# Mutating a minibinder against an Enterococcus MarR regulator

Our target was a MarR family transcriptional regulator from Enterococcus.

Target sequence: MKNVGREIKRAVNQMDKAMDAYARSFDLTGVQLSIIHMLSERKQQNVLQRDIEQEFNIQRSTATVILQRMEKKGLIQRKKANQDARQKQVMLTPTALAFEKSAAEYIDGQQALIEQRFTEQQRKDFEAILAFFIEQNS

Starting binder sequence: GEEEEEEEEEEEMVFDAVESVARRVLRYLKRNGDGNEEVIELLEKLLEVVKDKNIGELIKMIEEIIKAFYDPNEKKYVHAFEFALEALKKIQ

Structure prediction before any mutation:
């Protein structure tokens, strides 16, 4: 059996390359397209920068840089949340909304392929293995 | 008042979206050197017309651009321009 940790890292690197290639069609990075997808799924919610940090498992400083670049590109707007002035609400602009369907087709399409190819039990076992790696390295 | 100001800001954001989508797709097609020449010319013209904020002309040009995409791999661009088209119709 191959080393699972190395194979996970190899798979993630390949997935990141593919996402970047797809997003490049819109002069976006894969991370930017992923954030557009997340925000488009949560249009009815008050999404804060903290929620993005948690969803993508990234540090606050990293999220800040990514969101600043997206704001400069006209993809998002950030403003103070009513309940917590230390946290900013993040909302998509019409420019970013133009890419929401393409983002969903790619990201949800990848998920649909997995669900089509693998049994529910295989997917549950895989989820358990991933959760183990996350918890052990936290 | 505030209602008129919000409508003007919304309309300006639609024109900004049309321009940004066109520029992003155009940059990619030119950078790769194998883009559809018809689409490239249409996008360049769209970027000139968007400055005039002529909604009717923009709608006609975007409809032409959508028709110029014929490769299945170009579906992602069609989605973006269909969004822009619908946004323009809402402010027309």
């Amino acid at each position: 059996m191959k080393n699972v940790g190395r194979e996970i890292k190899r798979a993630v690197n390949q997935m990141d390359k593919a996402m970047d290639a797809y997003a490049r069609s819109f002069d976006l990075t894969g991370v930017q397209l992923s954030i557009i997808h997340m925000l488009s799924e949560r249009k009815q919610q008050n999404v804060l920068q903290r929620d993005i940090e948690q969803e993508f498992n990234i540090q606050r400083s990293t999220a800040t840089v990514i969101l600043q670049r997206m704001e400069k590109k006209g993809l998002i707007q950030r403003k103070k949340a009513n309940q917590d002035a230390r946290q900013k609400q993040v909302m998509l602009t019409p420019t970013a909304l133009a890419f929401e369907k393409s983002a969903a087709e790619y990201i949800d399409g990848q998920q649909a392929l997995i669900e089509q190819r693998f049994t529910e039990q295989q997917r549950k076992d895989f989820e358990a293995i991933l959760a183990f790696f996350i918890e052990q390295n936290s | 008042g505030e209602e008129e100001e919000e409508e003007e800001e919304e309309e300006e954001m639609v024109f900004d979206a049309v321009e940004s989508v066109a520029r992003r797709v155009l940059r990619y097609l030119k950078r790769n050197g194998d883009g559809n020449e018809e689409v490239i010319e249409l996008l360049e013209k769209l970027l000139e017309v968007v400055k005039d904020k002529n909604i009717g002309e923009l709608i006609k040009m975007i409809e032409e651009i959508i028709k110029a995409f014929y490769d299945p791999n170009e579906k992602k661009y069609v989605h973006a321009f269909e969004f822009a088209l619908e946004a323009l119709k809402k402010i027309q």

Every structure and change in binding here was predicted by computer, and none was measured in the lab.

## Methionine in place of Arg24, serine in place of Lys76

We began with two long side chains. The binder's Arg24 lay against target Phe26, Asp27 and Phe99 and hydrogen-bonded to the target backbone, while its Lys76 rested on target Tyr22, Ser25 and Phe26.

Predicted binding fell sharply, so the starting design remained our baseline. No reliable complex emerged, perhaps because methionine lacks arginine's hydrogen-bonding groups and serine lacks lysine's reach.

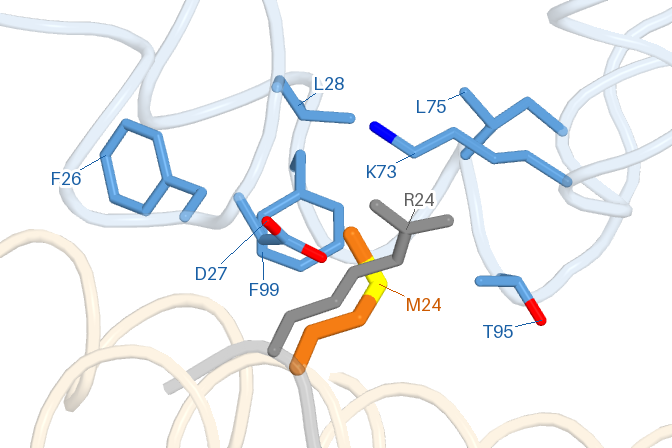
Methionine in place of Arg24 near target Phe26, Asp27 and Phe99, with the old side chain gray, the new one orange and target residues blue. Each close-up shows one of several predicted models, with close polar atoms joined by dashes; some don't hold up in repeat predictions, and the text doesn't count them.

## Phenylalanine in place of Met13, histidine in place of Lys75

The binder's Met13 touched target Thr93 and Pro94, and its Lys75 formed a salt bridge with target Glu105.

With these mutations, the modelled binder held the target far less well. Phe13 kept only Pro94, and His75 found no lasting partner. Histidine, shorter and mostly uncharged, was probably a poor match for the glutamate.

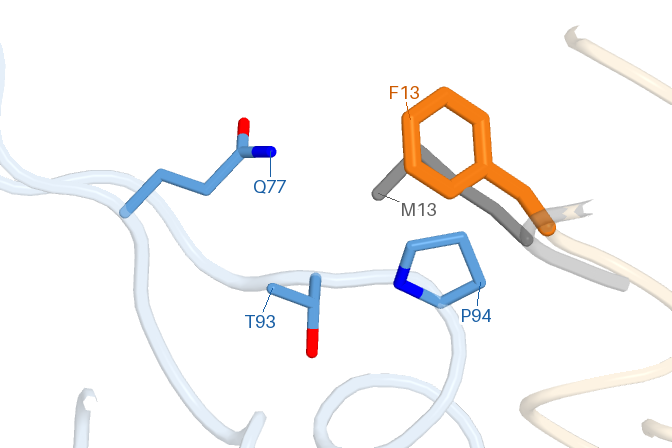
Phenylalanine in place of Met13, with target Gln77, Thr93 and Pro94.

## Glutamate in place of Arg24, lysine in place of Tyr28

The binder's Arg24 sat beside target Asp27, while its Tyr28 covered the target's own Arg24 and Ser25.

Against the baseline, this variant lost heavily on predicted affinity. It could not be placed with confidence. Both mutations put a charge near a like charge on the target, so repulsion was a plausible cause.

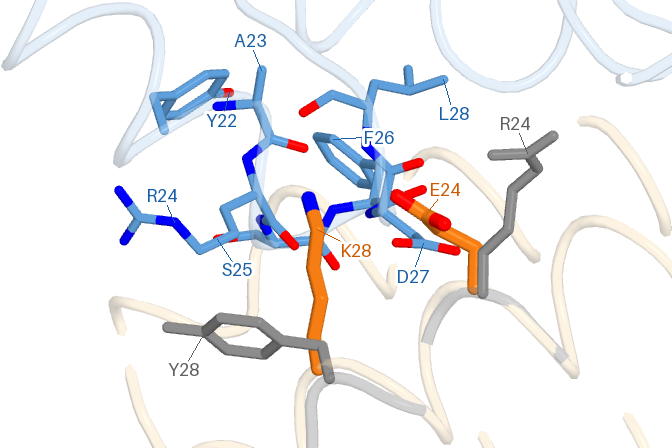
Glutamate in place of Arg24 and lysine in place of Tyr28, overlaid on the earlier pose beside target residues Tyr22 through Leu28.

## Tyrosine in place of Val25, leucine in place of Phe83

The binder's Val25 only grazed target Ser25, whereas its Phe83 lay across target Pro94, Leu97 and Ala98.

The prediction was a much worse binder, with no dependable binding position. Tyrosine may have crowded the interface, or leucine may have covered that hydrophobic patch less well than a ring.

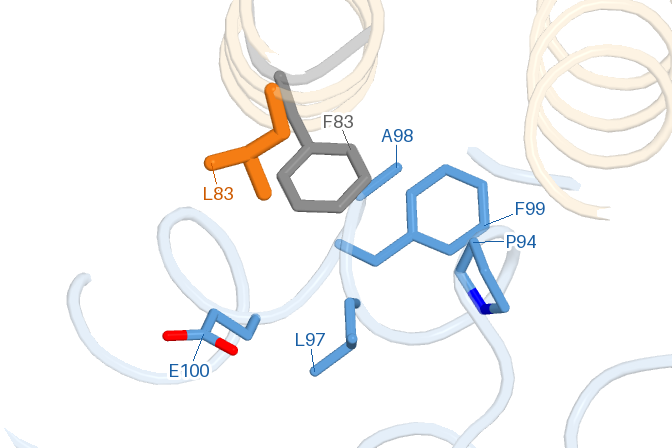
Leucine in place of Phe83, overlaid on the earlier pose near target Pro94, Leu97 and Ala98.

## Glutamate in place of Lys76, proline in place of Phe83

Both positions lay in the binder's fourth helix, Lys76 against target Tyr22, Ser25 and Phe26, and Phe83 on the patch around target Pro94.

This variant was predicted to be far looser than the baseline, and its placement was uncertain. Proline tends to break helices, and glutamate may have been unwelcome near target Glu105.

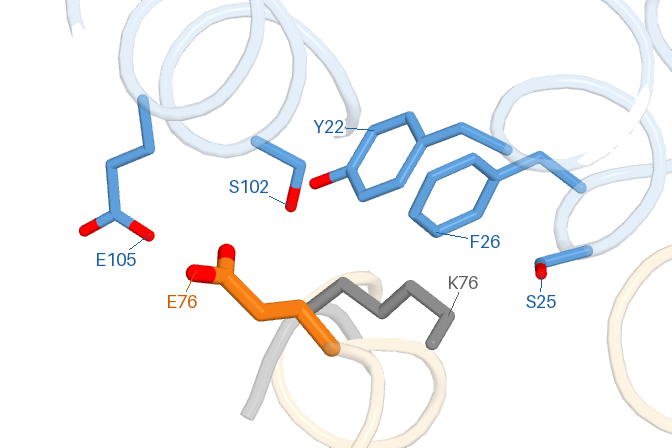
Glutamate in place of Lys76, overlaid on the earlier pose near target Tyr22, Phe26 and Glu105.

## Serine in place of Ala17, tyrosine in place of His79

The binder's Ala17 nestled against target Pro94 and Thr95. Its His79 touched target Lys101 and hydrogen-bonded to target Glu105.

Predicted affinity dropped steeply, leaving no trustworthy complex. Serine may have been too polar for its niche, or tyrosine too long to preserve histidine's hydrogen bond.

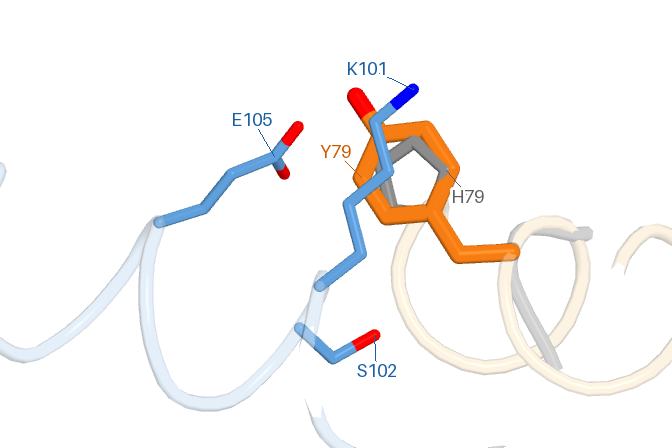
Tyrosine in place of His79, overlaid on the earlier pose near target Lys101, Ser102 and Glu105.

## Alanine in place of Tyr28, tyrosine in place of Phe83

Here were two binder rings, Tyr28 over target Arg24 and Ser25, and Phe83 over target Pro94, Leu97 and Ala98.

Predicted binding went up, and this variant became the baseline. Tyr83 kept the whole patch, while Ala28 touched only Ser25. The binder's Arg31 gained a salt bridge with target Asp27, though its Arg24 lost a hydrogen bond to the backbone of target Lys73. Trimming position 28 may have let the helix settle closer, but neither mutation was tested alone.

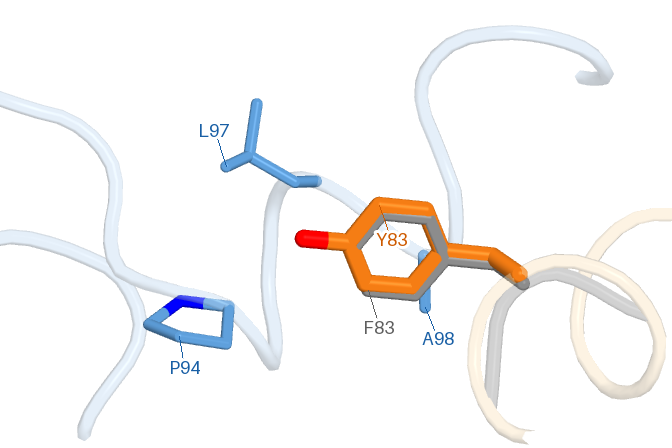
Tyrosine in place of Phe83, with target Pro94, Leu97 and Ala98.

## Lysine in place of Arg27, valine in place of Ala84

The binder's Arg27 formed a salt bridge with target Asp27, and its Ala84 had no consistent contact.

With both mutations, the modelled binder held the target better, and we carried them forward. Lys27 kept the bridge and also lay against the aspartate, while Val84 brushed target Ala98. Snugger packing may have helped, even though the bridge from binder Arg31 disappeared.

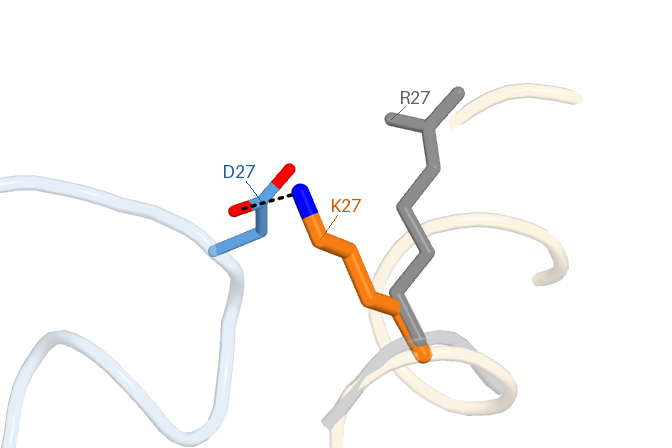
Lysine in place of Arg27, with target Asp27.

## Arginine in place of Lys60, isoleucine in place of Ala80

The binder's Lys60, in its third helix, made no regular target contact. Its Ala80 sat against target Ala98 and Phe99.

This variant roughly tied on predicted affinity, so the baseline stayed. Arg60 remained uninvolved. Ile80 reached target Phe26, but the binder's Arg24 left that residue and formed a salt bridge with target Asp27. The gains and losses may have cancelled.

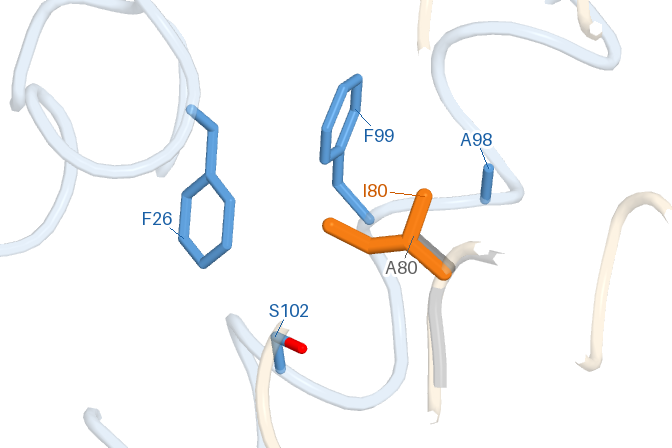
Isoleucine in place of Ala80, with target Phe26, Ala98, Phe99 and Ser102.

## Glutamate in place of Lys76, tryptophan in place of Tyr83

The binder's Lys76 still leaned on target Tyr22, Ser25 and Phe26, and its Tyr83 covered the patch around target Leu97.

We got a far worse predicted binder, without a convincing complex. Glutamate at 76 had now featured in two large losses, which cast suspicion on it, though tryptophan may also have been too bulky.

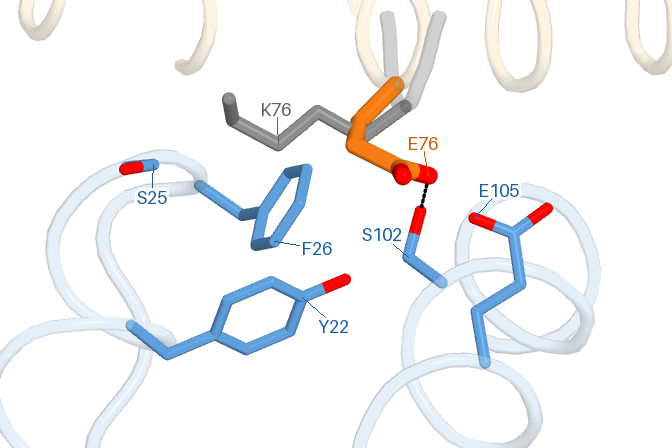
Glutamate in place of Lys76, with target Tyr22, Ser25, Phe26, Ser102 and Glu105.

## Glutamate in place of Ser20, histidine in place of Lys76

The binder's Ser20 touched target Thr95. Its Lys76, besides its packing, made a backbone hydrogen bond with target Ser102.

The prediction was looser binding than the baseline's. Glu20 still met Thr95. His76 kept the backbone bond and hydrogen-bonded to target Ser25, but lost target Tyr22, and binder Tyr77 slipped off target Phe26. The new bond apparently did not repay the lost packing.

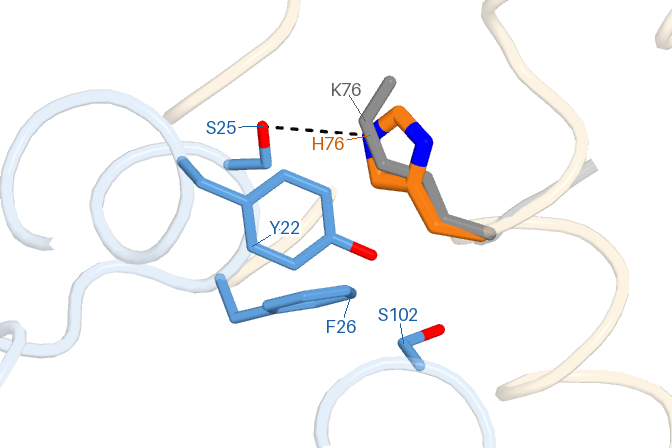
Histidine in place of Lys76, with target Tyr22, Ser25, Phe26 and Ser102.

## Glutamate in place of Met13, valine in place of Ala17

In the baseline, binder Met13 touched target Gln77 and Pro94, and binder Ala17 touched target Pro94 and Thr95.

Predicted affinity went down. Glu13 kept only Pro94. Val17 retained its neighbours, yet binder Tyr77, Ala80 and Tyr83 each lost a contact. The larger valine may have nudged the fourth helix away, and glutamate probably suited the proline less than methionine did.

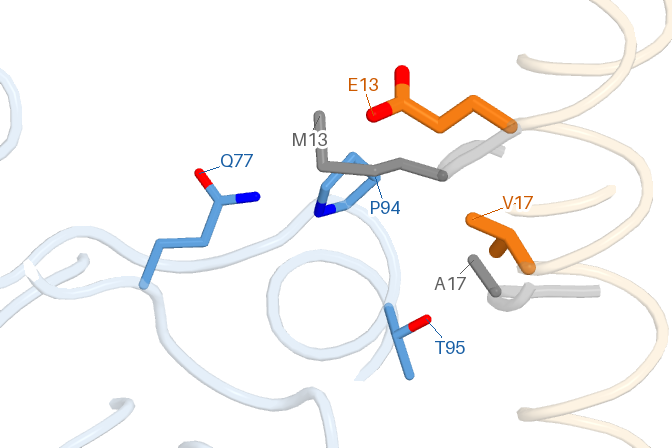
Valine in place of Ala17 and glutamate in place of Met13, with target Gln77, Pro94 and Thr95.

## Valine in place of Ala17, glutamate in place of Ser20

These two small residues of the binder's first helix both faced target Thr95.

Modelled binding was down. Both replacements kept their contacts, and binder Arg31 regained its salt bridge, but binder Tyr77, His79 and Ala80 lost packing. Added bulk here seemed to be paid for elsewhere.

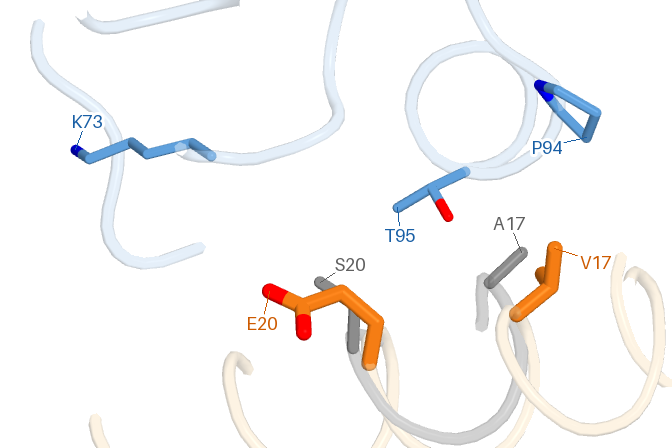
Valine in place of Ala17 and glutamate in place of Ser20, with target Lys73, Pro94 and Thr95.

## Valine in place of Ala17, histidine in place of Lys76

The binder's Ala17 lay by target Pro94 and Thr95, and its Lys76 by target Tyr22, Ser25 and Phe26.

With this pair, the binder was expected to hold the target less well. His76 kept Tyr22 this time, so losing that contact could not be histidine's general problem. As in both other Val17 variants, binder Tyr77 left target Phe26 and binder Ala80 left target Ala98, suggesting a similar shift.

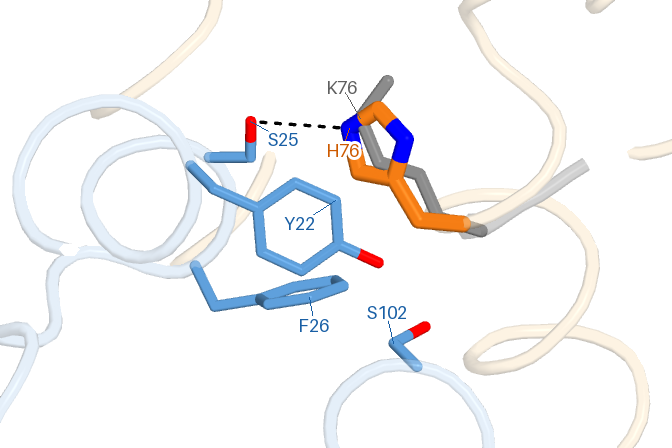
Histidine in place of Lys76, with target Tyr22, Ser25, Phe26 and Ser102.

## Isoleucine in place of Val25, isoleucine in place of Ala80

The binder's Val25 had no persistent contact, while its Ala80 met target Ala98 and Phe99.

Against the baseline, predicted affinity was about level, and neither mutation was kept. Both isoleucines reached target Phe26, and binder Arg24 again left it. More hydrophobic bulk apparently just exchanged one contact for another.

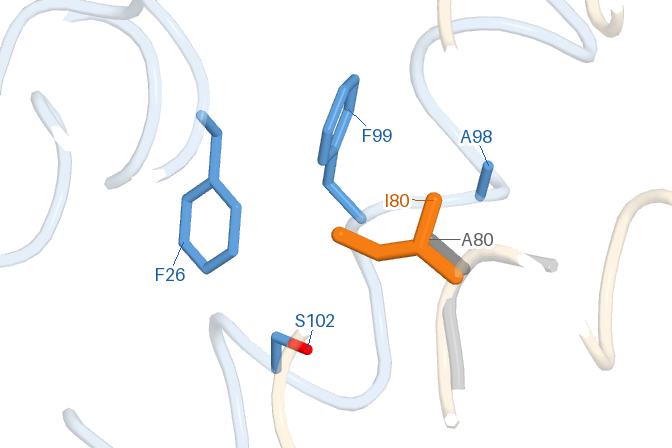
Isoleucine in place of Ala80, beside target Phe26, Ala98, Phe99 and Ser102.

## Aspartate in place of Tyr77, phenylalanine in place of Tyr83

The binder's Tyr77 rested on target Ser25 and Phe26, and its Tyr83 on target Pro94, Leu97 and Ala98.

The result was a much worse predicted binder with no credible placement. Phenylalanine had covered its patch in the starting design, so the likelier cause was the short, charged aspartate beside target Phe26.

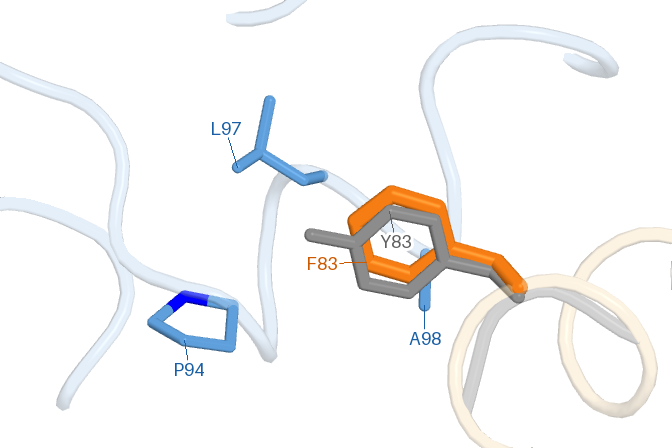
Phenylalanine in place of Tyr83, overlaid on the earlier pose near target Pro94, Leu97 and Ala98.

## Alanine in place of Arg24, glycine in place of Ala80

The binder's Arg24 hydrogen-bonded to the backbone of target Phe26 and Asp27. Both it and binder Ala80 touched target Phe99.

This variant was predicted to bind more loosely than the baseline. Ala24 still touched Phe26 and Asp27 but lost the hydrogen bonds, Gly80 only skimmed target Ala98, and neither reached Phe99. Both side chains were probably too small, and glycine may also have weakened its helix.

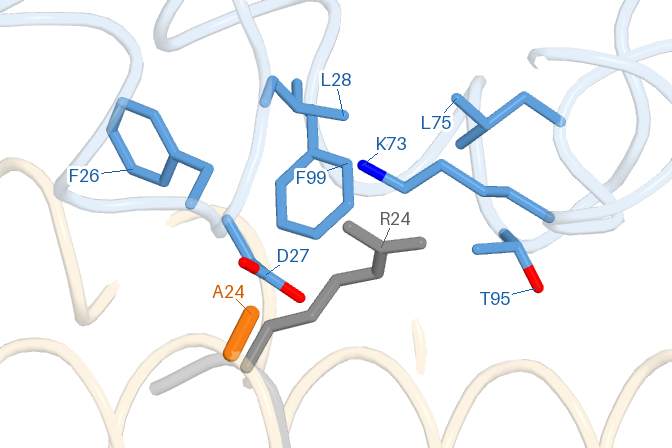
Alanine in place of Arg24, near target Phe26, Asp27, Lys73 and Phe99.

## What this target wanted

The best design carried lysine in place of Arg27, alanine in place of Tyr28, tyrosine in place of Phe83 and valine in place of Ala84. It had a confidently modelled interface and far better predicted binding than the start.

Final binder sequence: GEEEEEEEEEEEMVFDAVESVARRVLKALKRNGDGNEEVIELLEKLLEVVKDKNIGELIKMIEEIIKAFYDPNEKKYVHAFEYVLEALKKIQ

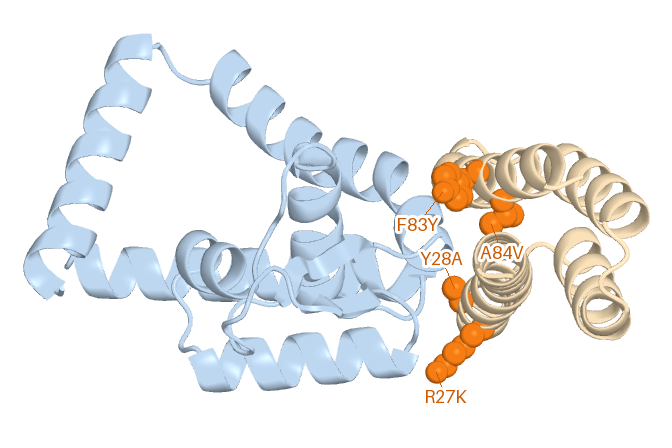
The final complex, with the target pale blue, the binder pale orange and the mutated side chains as orange spheres.

Because mutations came in pairs, the lessons for single positions were inferences. On the binder's first helix, the predictions favored methionine at 13 and small residues at 17 and 20, facing target Pro94 and Thr95. They favored Val21 on target Phe99, Arg24 bonding to the target backbone, a positive charge at 27 for target Asp27, and alanine at 28.

On the fourth helix, they favored Lys75 and His79 for target Glu105, and Lys76 and Tyr77 around target Phe26. Position 80 suited a nonpolar side chain, and 83 a tyrosine or phenylalanine ring on target Pro94, Leu97 and Ala98.

The predictions argued against acidic residues at binder positions 13, 20, 24, 76 and 77, extra bulk at 17, and proline or glycine at the fourth helix's contact positions.